Student: How can a small protein satisfy both the backbone hydrogen-bonding groups of an exposed strand and the greasy side chains beside it? That is the problem at this site on an acyl-CoA thioesterase from Ferrimicrobium.

The target sequence is: MGGICYVARVGITGCYMREDGMGMAAVAEHIEYRRELFPDDTVTIHTALMRVSNSSCQFKHTMTCEEIGEVIATAELTGVHIDRSTHSSRPFPLEVRDAFESIRITT

The starting minibinder, 79 residues long, is: QIYTIRVNIPSDYKKDRFTLTMIITDDDGNEYEVTVDIEKDKDGNLIVIDENEIVEASADRELIKLLLQLAALYVLKLQ

Folding the sequences together gives this model.
């Protein structure tokens, strides 16, 4: 039961989310579903952080069935850093934003 | 960085409760293992069972969407 939550344990999310009620909310999702999942499929997801702003981030995903090389889905997901009690957006702390920027894909 | 998340879809994923094991690999070749328990609630939504947080996924195609959300979440947690 430990370790999983939509609140990450590195940087802002582990400490920040538990102590001050901050979270991430999915605000935009564009998902193209090309194939259903089947039992015992091995699925590979390639995930990249594409954009980081003051209070938001965007991921690009490609999900593939490894056995046959077929794409199961592609996605762009946008999350916003929020105060969970008010549902208002809040800036990422600078340390967190810097960490996210360090892994962001530059194009 | 591009993260690679590998998941074997459990044979019982359509039941009320199942477990996902995800292996996350970063560009440097480091591997991180994540295990999550998933439960279907009374409305048919998938809920991650976590003593700290709950992640909801809505109806139809919910497992695909949940996996994509979990992939993003755990990439952020690694930072």
């Amino acid at each position: 039961m430990g370790g999983i939550c939509y609140v990450a344990r590195v940087g802002i999310t582990g400490c920040y989310m538990r102590e001050d009620g901050m979270g991430m909310a999915a605000v935009a999702e564009h998902i193209e579903y090309r194939r259903e999942l089947f039992p015992d499929d091995t699925v590979t997801i390639h995930t990249a952080l594409m954009r980081v702003s003051n209070s938001s981030c965007q991921f690009k995903h490609t999900m593939t069935c490894e056995e046959i090389g077929e794409v199961i889905a592609t996605a762009e997901l946008t999350g916003v850093h929020i105060d969970r009690s008010t549902h208002s957006s809040r800036p990422f702390p600078l340390e967190v934003r810097d960490a996210f920027e360090s892994i962001r894909i530059t194009t | 960085q591009i993260y690679t998340i590998r998941v074997n879809i459990p044979s019982d994923y359509k039941k009320d409760r199942f477990t996902l094991t995800m292996i996350i690999t970063d560009d440097d070749g480091n591997e991180y293992e994540v295990t999550v328990d998933i439960e279907k609630d009374k409305d048919g939504n998938l809920i991650v069972i976590d003593e700290n947080e709950i992640v909801e996924a809505s109806a139809d195609r919910e497992l695909i969407k949940l996996l994509l959300q979990l992939a993003a979440l755990y990439v952020l947690k690694l930072q």

Tutor: The binder pairs its first strand with the target strand around V43, I45 and T47, and lays a helix across target residues including L37, M63 and F59. All structures and binding effects here are a prediction model's presumably sensible guesses, not measurements.

Student: What does L67A do? That leucine in the binder's helix rests against target M63.

Tutor: The candidate is predicted to bind worse than the start. Alanine only grazes target I45 and M63. A few contacts appear elsewhere, but the short side chain probably leaves this hydrophobic spot underfilled.

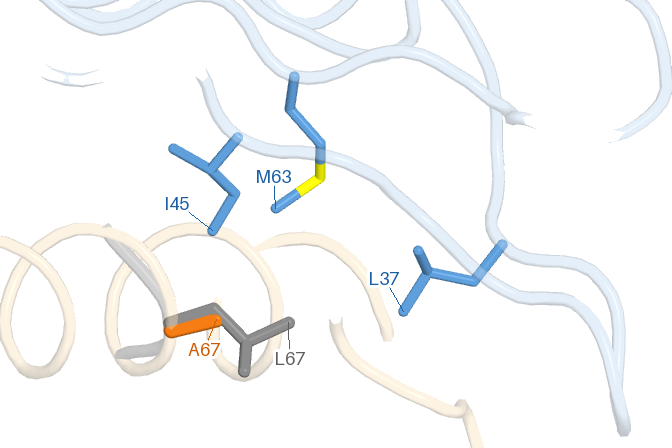
L67A is shown near target L37, I45 and M63, with the old side chain gray, the new one orange and target residues blue. Each close-up shows one of several predicted models, with close polar atoms joined by dashes; the discussion ignores those that don't recur across predictions.

Student: And V48I, in the binder's fourth strand, where valine has no consistent contact with the target?

Tutor: It is inferior by the score, and the binder can no longer be placed reliably. The contacts do not explain why.

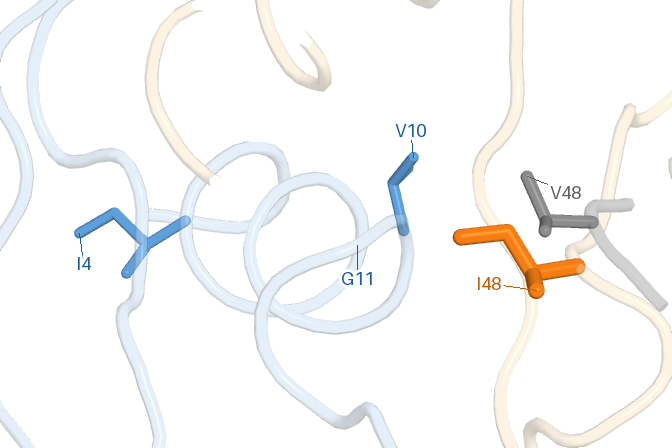
V48I is shown with target I4, V10 and G11.

Student: What if L67Y puts an aromatic ring where leucine meets target M63?

Tutor: That is expected to hurt. No dependable binding arrangement emerges, perhaps because tyrosine is too bulky or polar for the space.

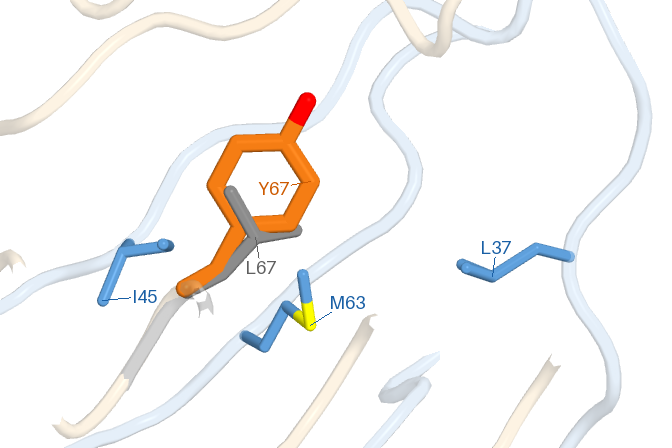
L67Y is shown with target L37, I45 and M63.

Student: Next along the helix, L68 touches target I31, I45, H61 and M63. How does L68E fare?

Tutor: It is predicted to bind worse. Glutamate keeps H61 and M63 but loses both isoleucines. The binder shifts, and its Q69 loses a hydrogen bond to target E29. Burying a carboxylate among mostly nonpolar groups is probably costly.

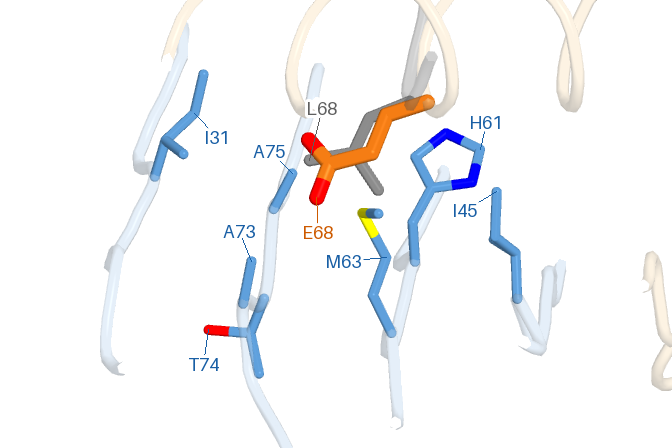
L68E is shown among target residues including I31, I45, H61 and M63.

Student: In the first strand, binder V7 shares a backbone hydrogen bond with target V43. What about V7K?

Tutor: By the score, it is inferior. The bond survives, and binder I5 even gains contact with target I45, so the contacts give no clear cause. Valine's branched shape may support the strand better than a flexible, charged lysine.

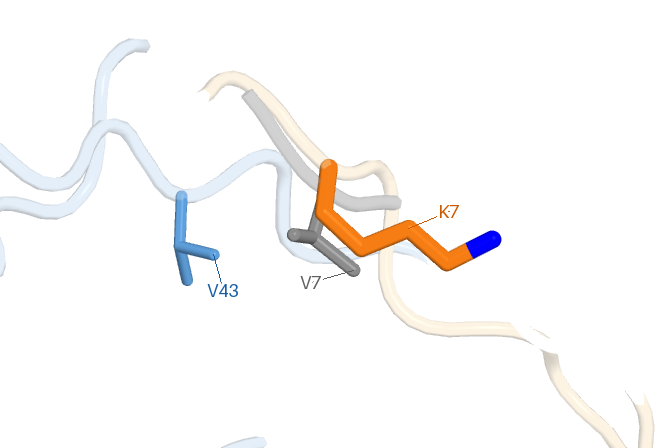
V7K is shown beside target V43.

Student: Binder I5 pairs its backbone with target I45 in the same way. What happens with I5V?

Tutor: The substitution is expected to hurt, although that hydrogen bond remains. Losing a carbon may loosen local packing, but no change in contacts confirms it.

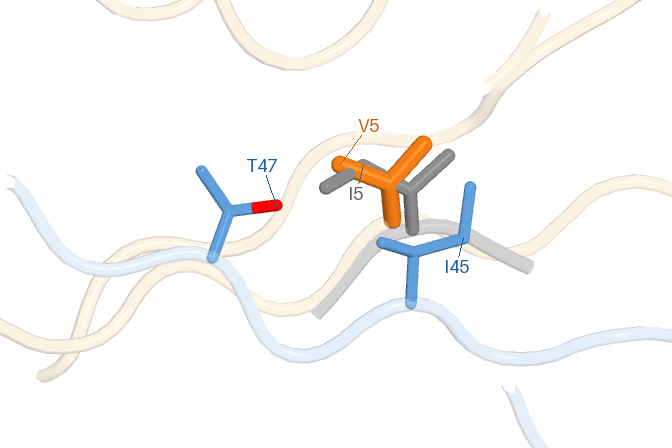
I5V is shown with target I45 and T47.

Student: Back on the helix, L73 leans on target Y6. What does L73F give?

Tutor: A candidate that is superior by the score, so L73F is carried forward in the best design so far. Phenylalanine still meets Y6, while binder R6 loses contact with target T42. A broad, flat ring may suit the neighboring tyrosine better than leucine does.

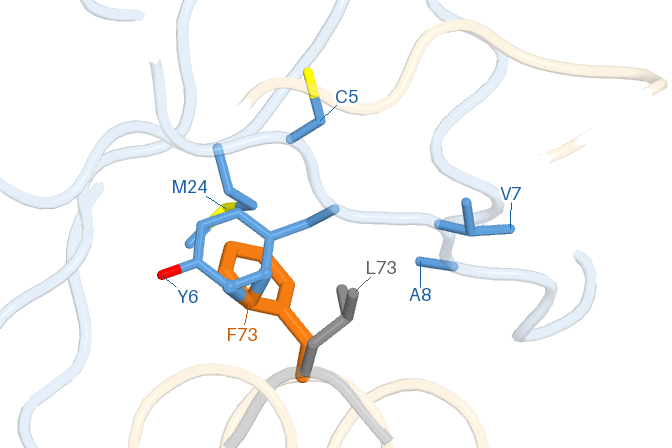
L73F is shown with target Y6 and nearby C5, V7, A8 and M24.

Student: On that background, what about V75F? This helix valine touches target F59.

Tutor: It is predicted to bind far worse. The ring keeps F59 and also reaches target T47, L49 and I103, while binder D60 comes near target E36, a like charge. The extra bulk may disturb how the helix sits, so touching more residues need not mean a better fit.

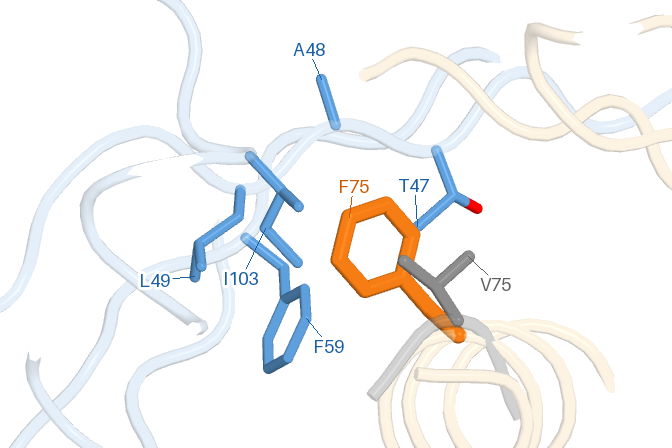
V75F is shown with target T47, A48, L49, F59 and I103.

Student: Binder P10, in a loop, only brushes target P39 and D40. How does P10S compare?

Tutor: It is far inferior by the score, and its placement on the target is uncertain. Proline restricts the backbone, so it may hold the end of the pairing strand in shape.

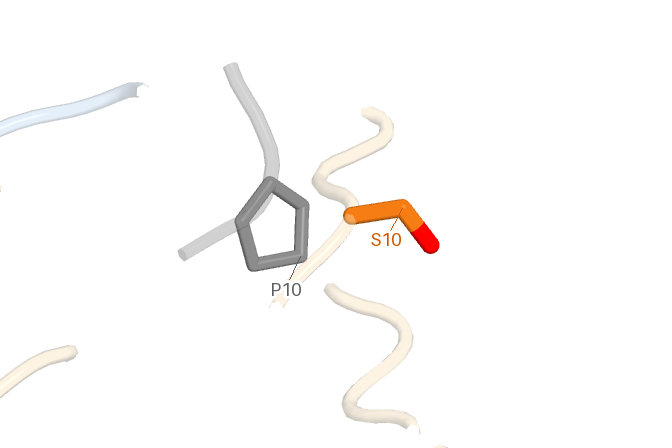
P10S is shown with the variant overlaid on the earlier design's pose and no target residue close enough to draw.

Student: What does L67E do to the helix position that meets target M63?

Tutor: It is expected to hurt badly, and the prediction settles on no trustworthy complex. A charge is probably unwelcome here. Together with alanine and tyrosine, this suggests a need for a medium-sized nonpolar side chain.

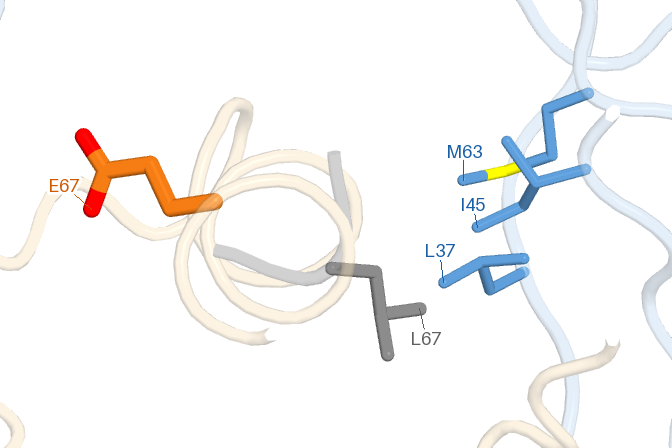
L67E is overlaid on the earlier design's pose, near target L37, I45 and M63.

Student: Binder D50 lies in a loop against target V7. What about D50Q?

Tutor: This candidate is predicted to bind worse. The binder shifts, and glutamine lies against target R9 instead. Removing a negative charge near that arginine might matter, but the shift makes the cause hard to isolate.

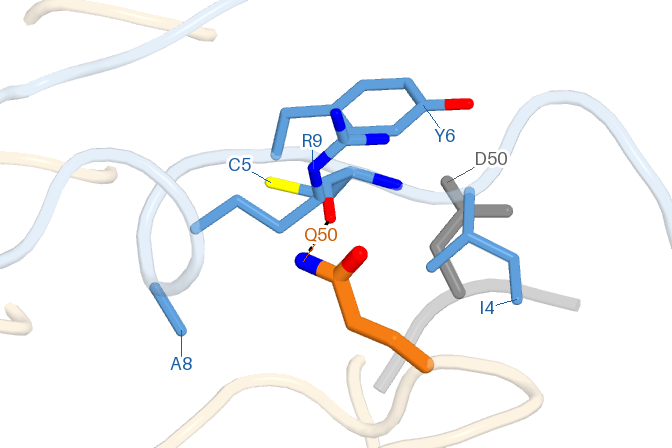
D50Q is shown near target Y6, A8 and R9, with the old binder overlaid on the new pose.

Student: In the binder's fifth strand, E53 touches target V7 and forms a salt bridge with target R9. What comes of E53M?

Tutor: It is predicted to bind far better, and joins L73F in the best design so far. Methionine has no persistent target contact, though binder Q1 gains packing against target I103. That hardly explains so large a gain. Methionine may act indirectly, through the binder's fold or seating.

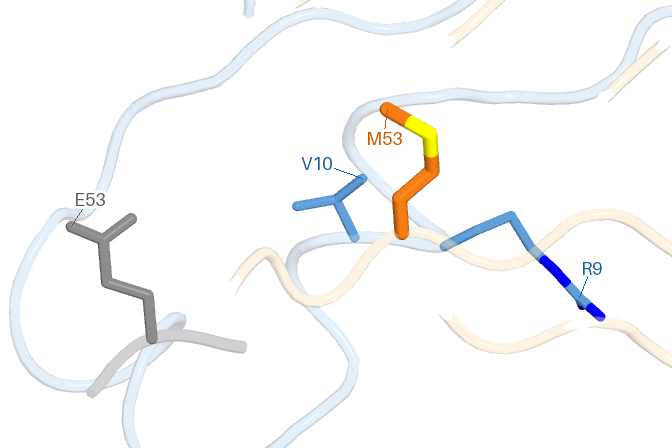
E53M is shown near target R9 and V10, with the old binder overlaid on the new pose.

Student: With both in place, what does I5Y do where the binder's backbone bonds to target I45?

Tutor: It is inferior by the score. Tyrosine keeps the bond and presses against target I45 and T47, and new backbone bonds form with target C15 and M17. However, binder A71 loses its contact with I45, so the ring may crowd the helix. Isoleucine seems to fit better than either a smaller or a larger residue.

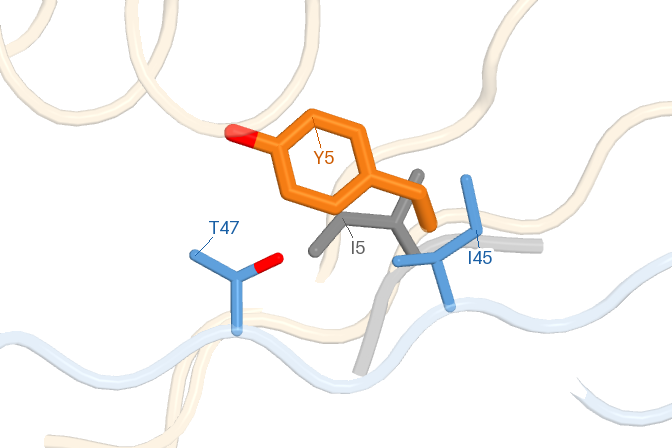
I5Y is shown with target I45 and T47.

Student: And L67Y on this newer background, again replacing the leucine against target M63?

Tutor: Here it is predicted to bind far worse. Tyrosine reaches target I45 and M63, but binder L63 loses touch with target L37. That fits the idea of a ring too large for the helix to settle properly.

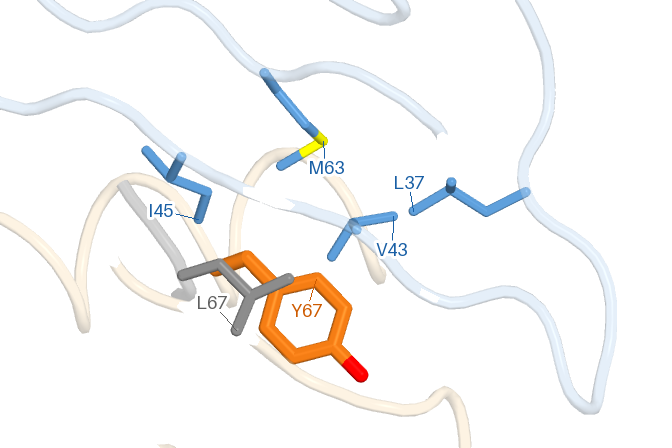
L67Y is shown with target L37, V43, I45 and M63.

Student: Binder I54, in the fifth strand, lies against target R9. How does I54Y turn out?

Tutor: It is expected to hurt greatly. Tyrosine finds no lasting target contact, and binder R61 loses its contact with target Y33. Isoleucine's compact shape may help position this part of the binder.

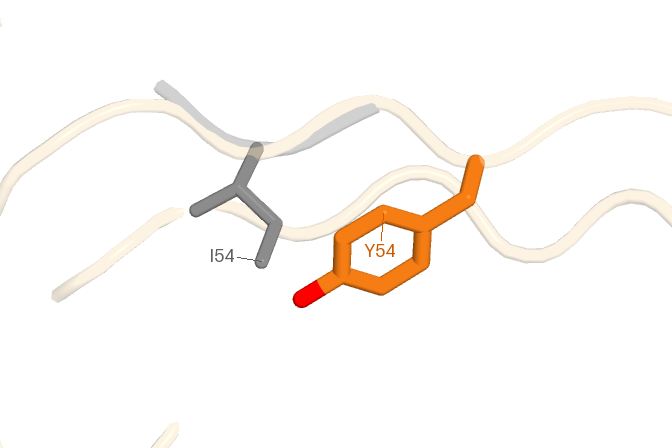
I54Y is shown with the old binder overlaid on the new pose and no target residue close enough to draw.

Student: Binder E56, in a loop, both touches target R9 and forms a salt bridge with it. What about E56D?

Tutor: The two are about level by the score, so E56 stays. The shorter aspartate hardly reaches R9, and binder D60 approaches the like-charged target E36. The salt bridge apparently contributes little.

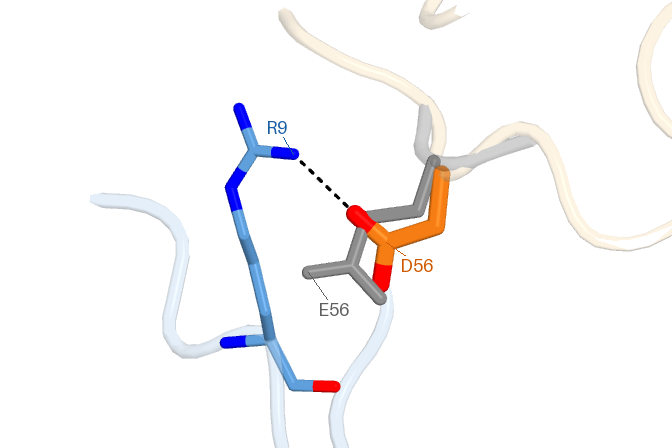
E56D is shown beside target R9.

Student: Binder M53 has no regular partner on the target. What does M53Q do?

Tutor: That candidate is far inferior by the score, with no reliable placement. Glutamine is uncharged and similar in size, so methionine's advantage over both it and glutamate may come from being nonpolar.

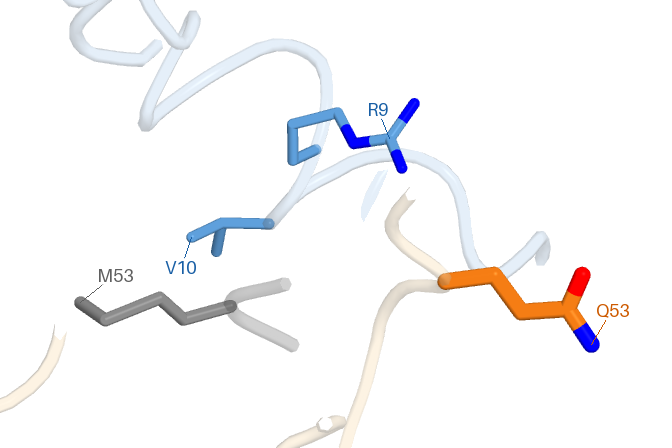
M53Q is overlaid on the earlier design's pose, near target R9 and V10.

Student: Which design is best overall?

Tutor: L73F+E53M, which is predicted to bind far better than the start and has a confidently modelled interface.

Its sequence is: QIYTIRVNIPSDYKKDRFTLTMIITDDDGNEYEVTVDIEKDKDGNLIVIDENMIVEASADRELIKLLLQLAAFYVLKLQ

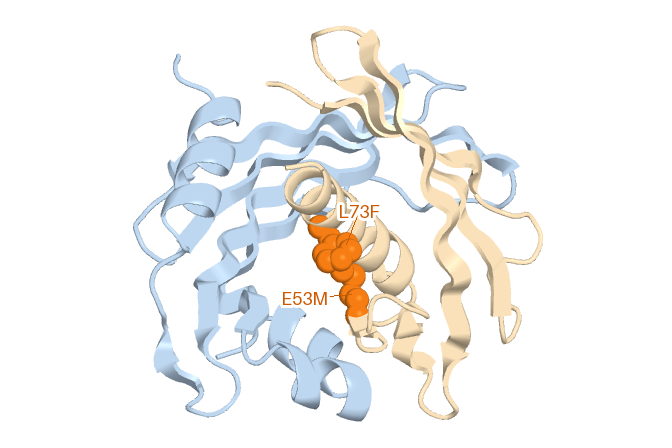
The whole final complex is shown with the target pale blue, the binder pale orange and the L73F+E53M side chains as orange spheres.

Student: So what does this target want from a binder?

Tutor: The predictions favor a paired strand beside a closely fitting hydrophobic helix. Binder Y3, I5, V7 and I9 make backbone hydrogen bonds along target T47, I45, V43, D41 and D40. Side chains matter even there, with isoleucine favored at 5, valine at 7 and proline just beyond at 10.

On the helix, binder I64, L67 and L68 cover the patch around target M63, while A72, V75 and L76 cover target F59. The favored side chains are aliphatic and moderate in size: leucine at 67 and 68, and valine at 75. Outside that core, the predictions prefer isoleucine at binder 54, against target R9, and accept either acidic residue at 56. They also favor phenylalanine at 73 and methionine at 53, although neither holds a steady target contact in the final complex.

They argue against putting charge into the hydrophobic patch, shrinking the side chains at binder 5 or 67, and introducing aromatic rings at 5, 54, 67 or 75, even when a ring adds contacts.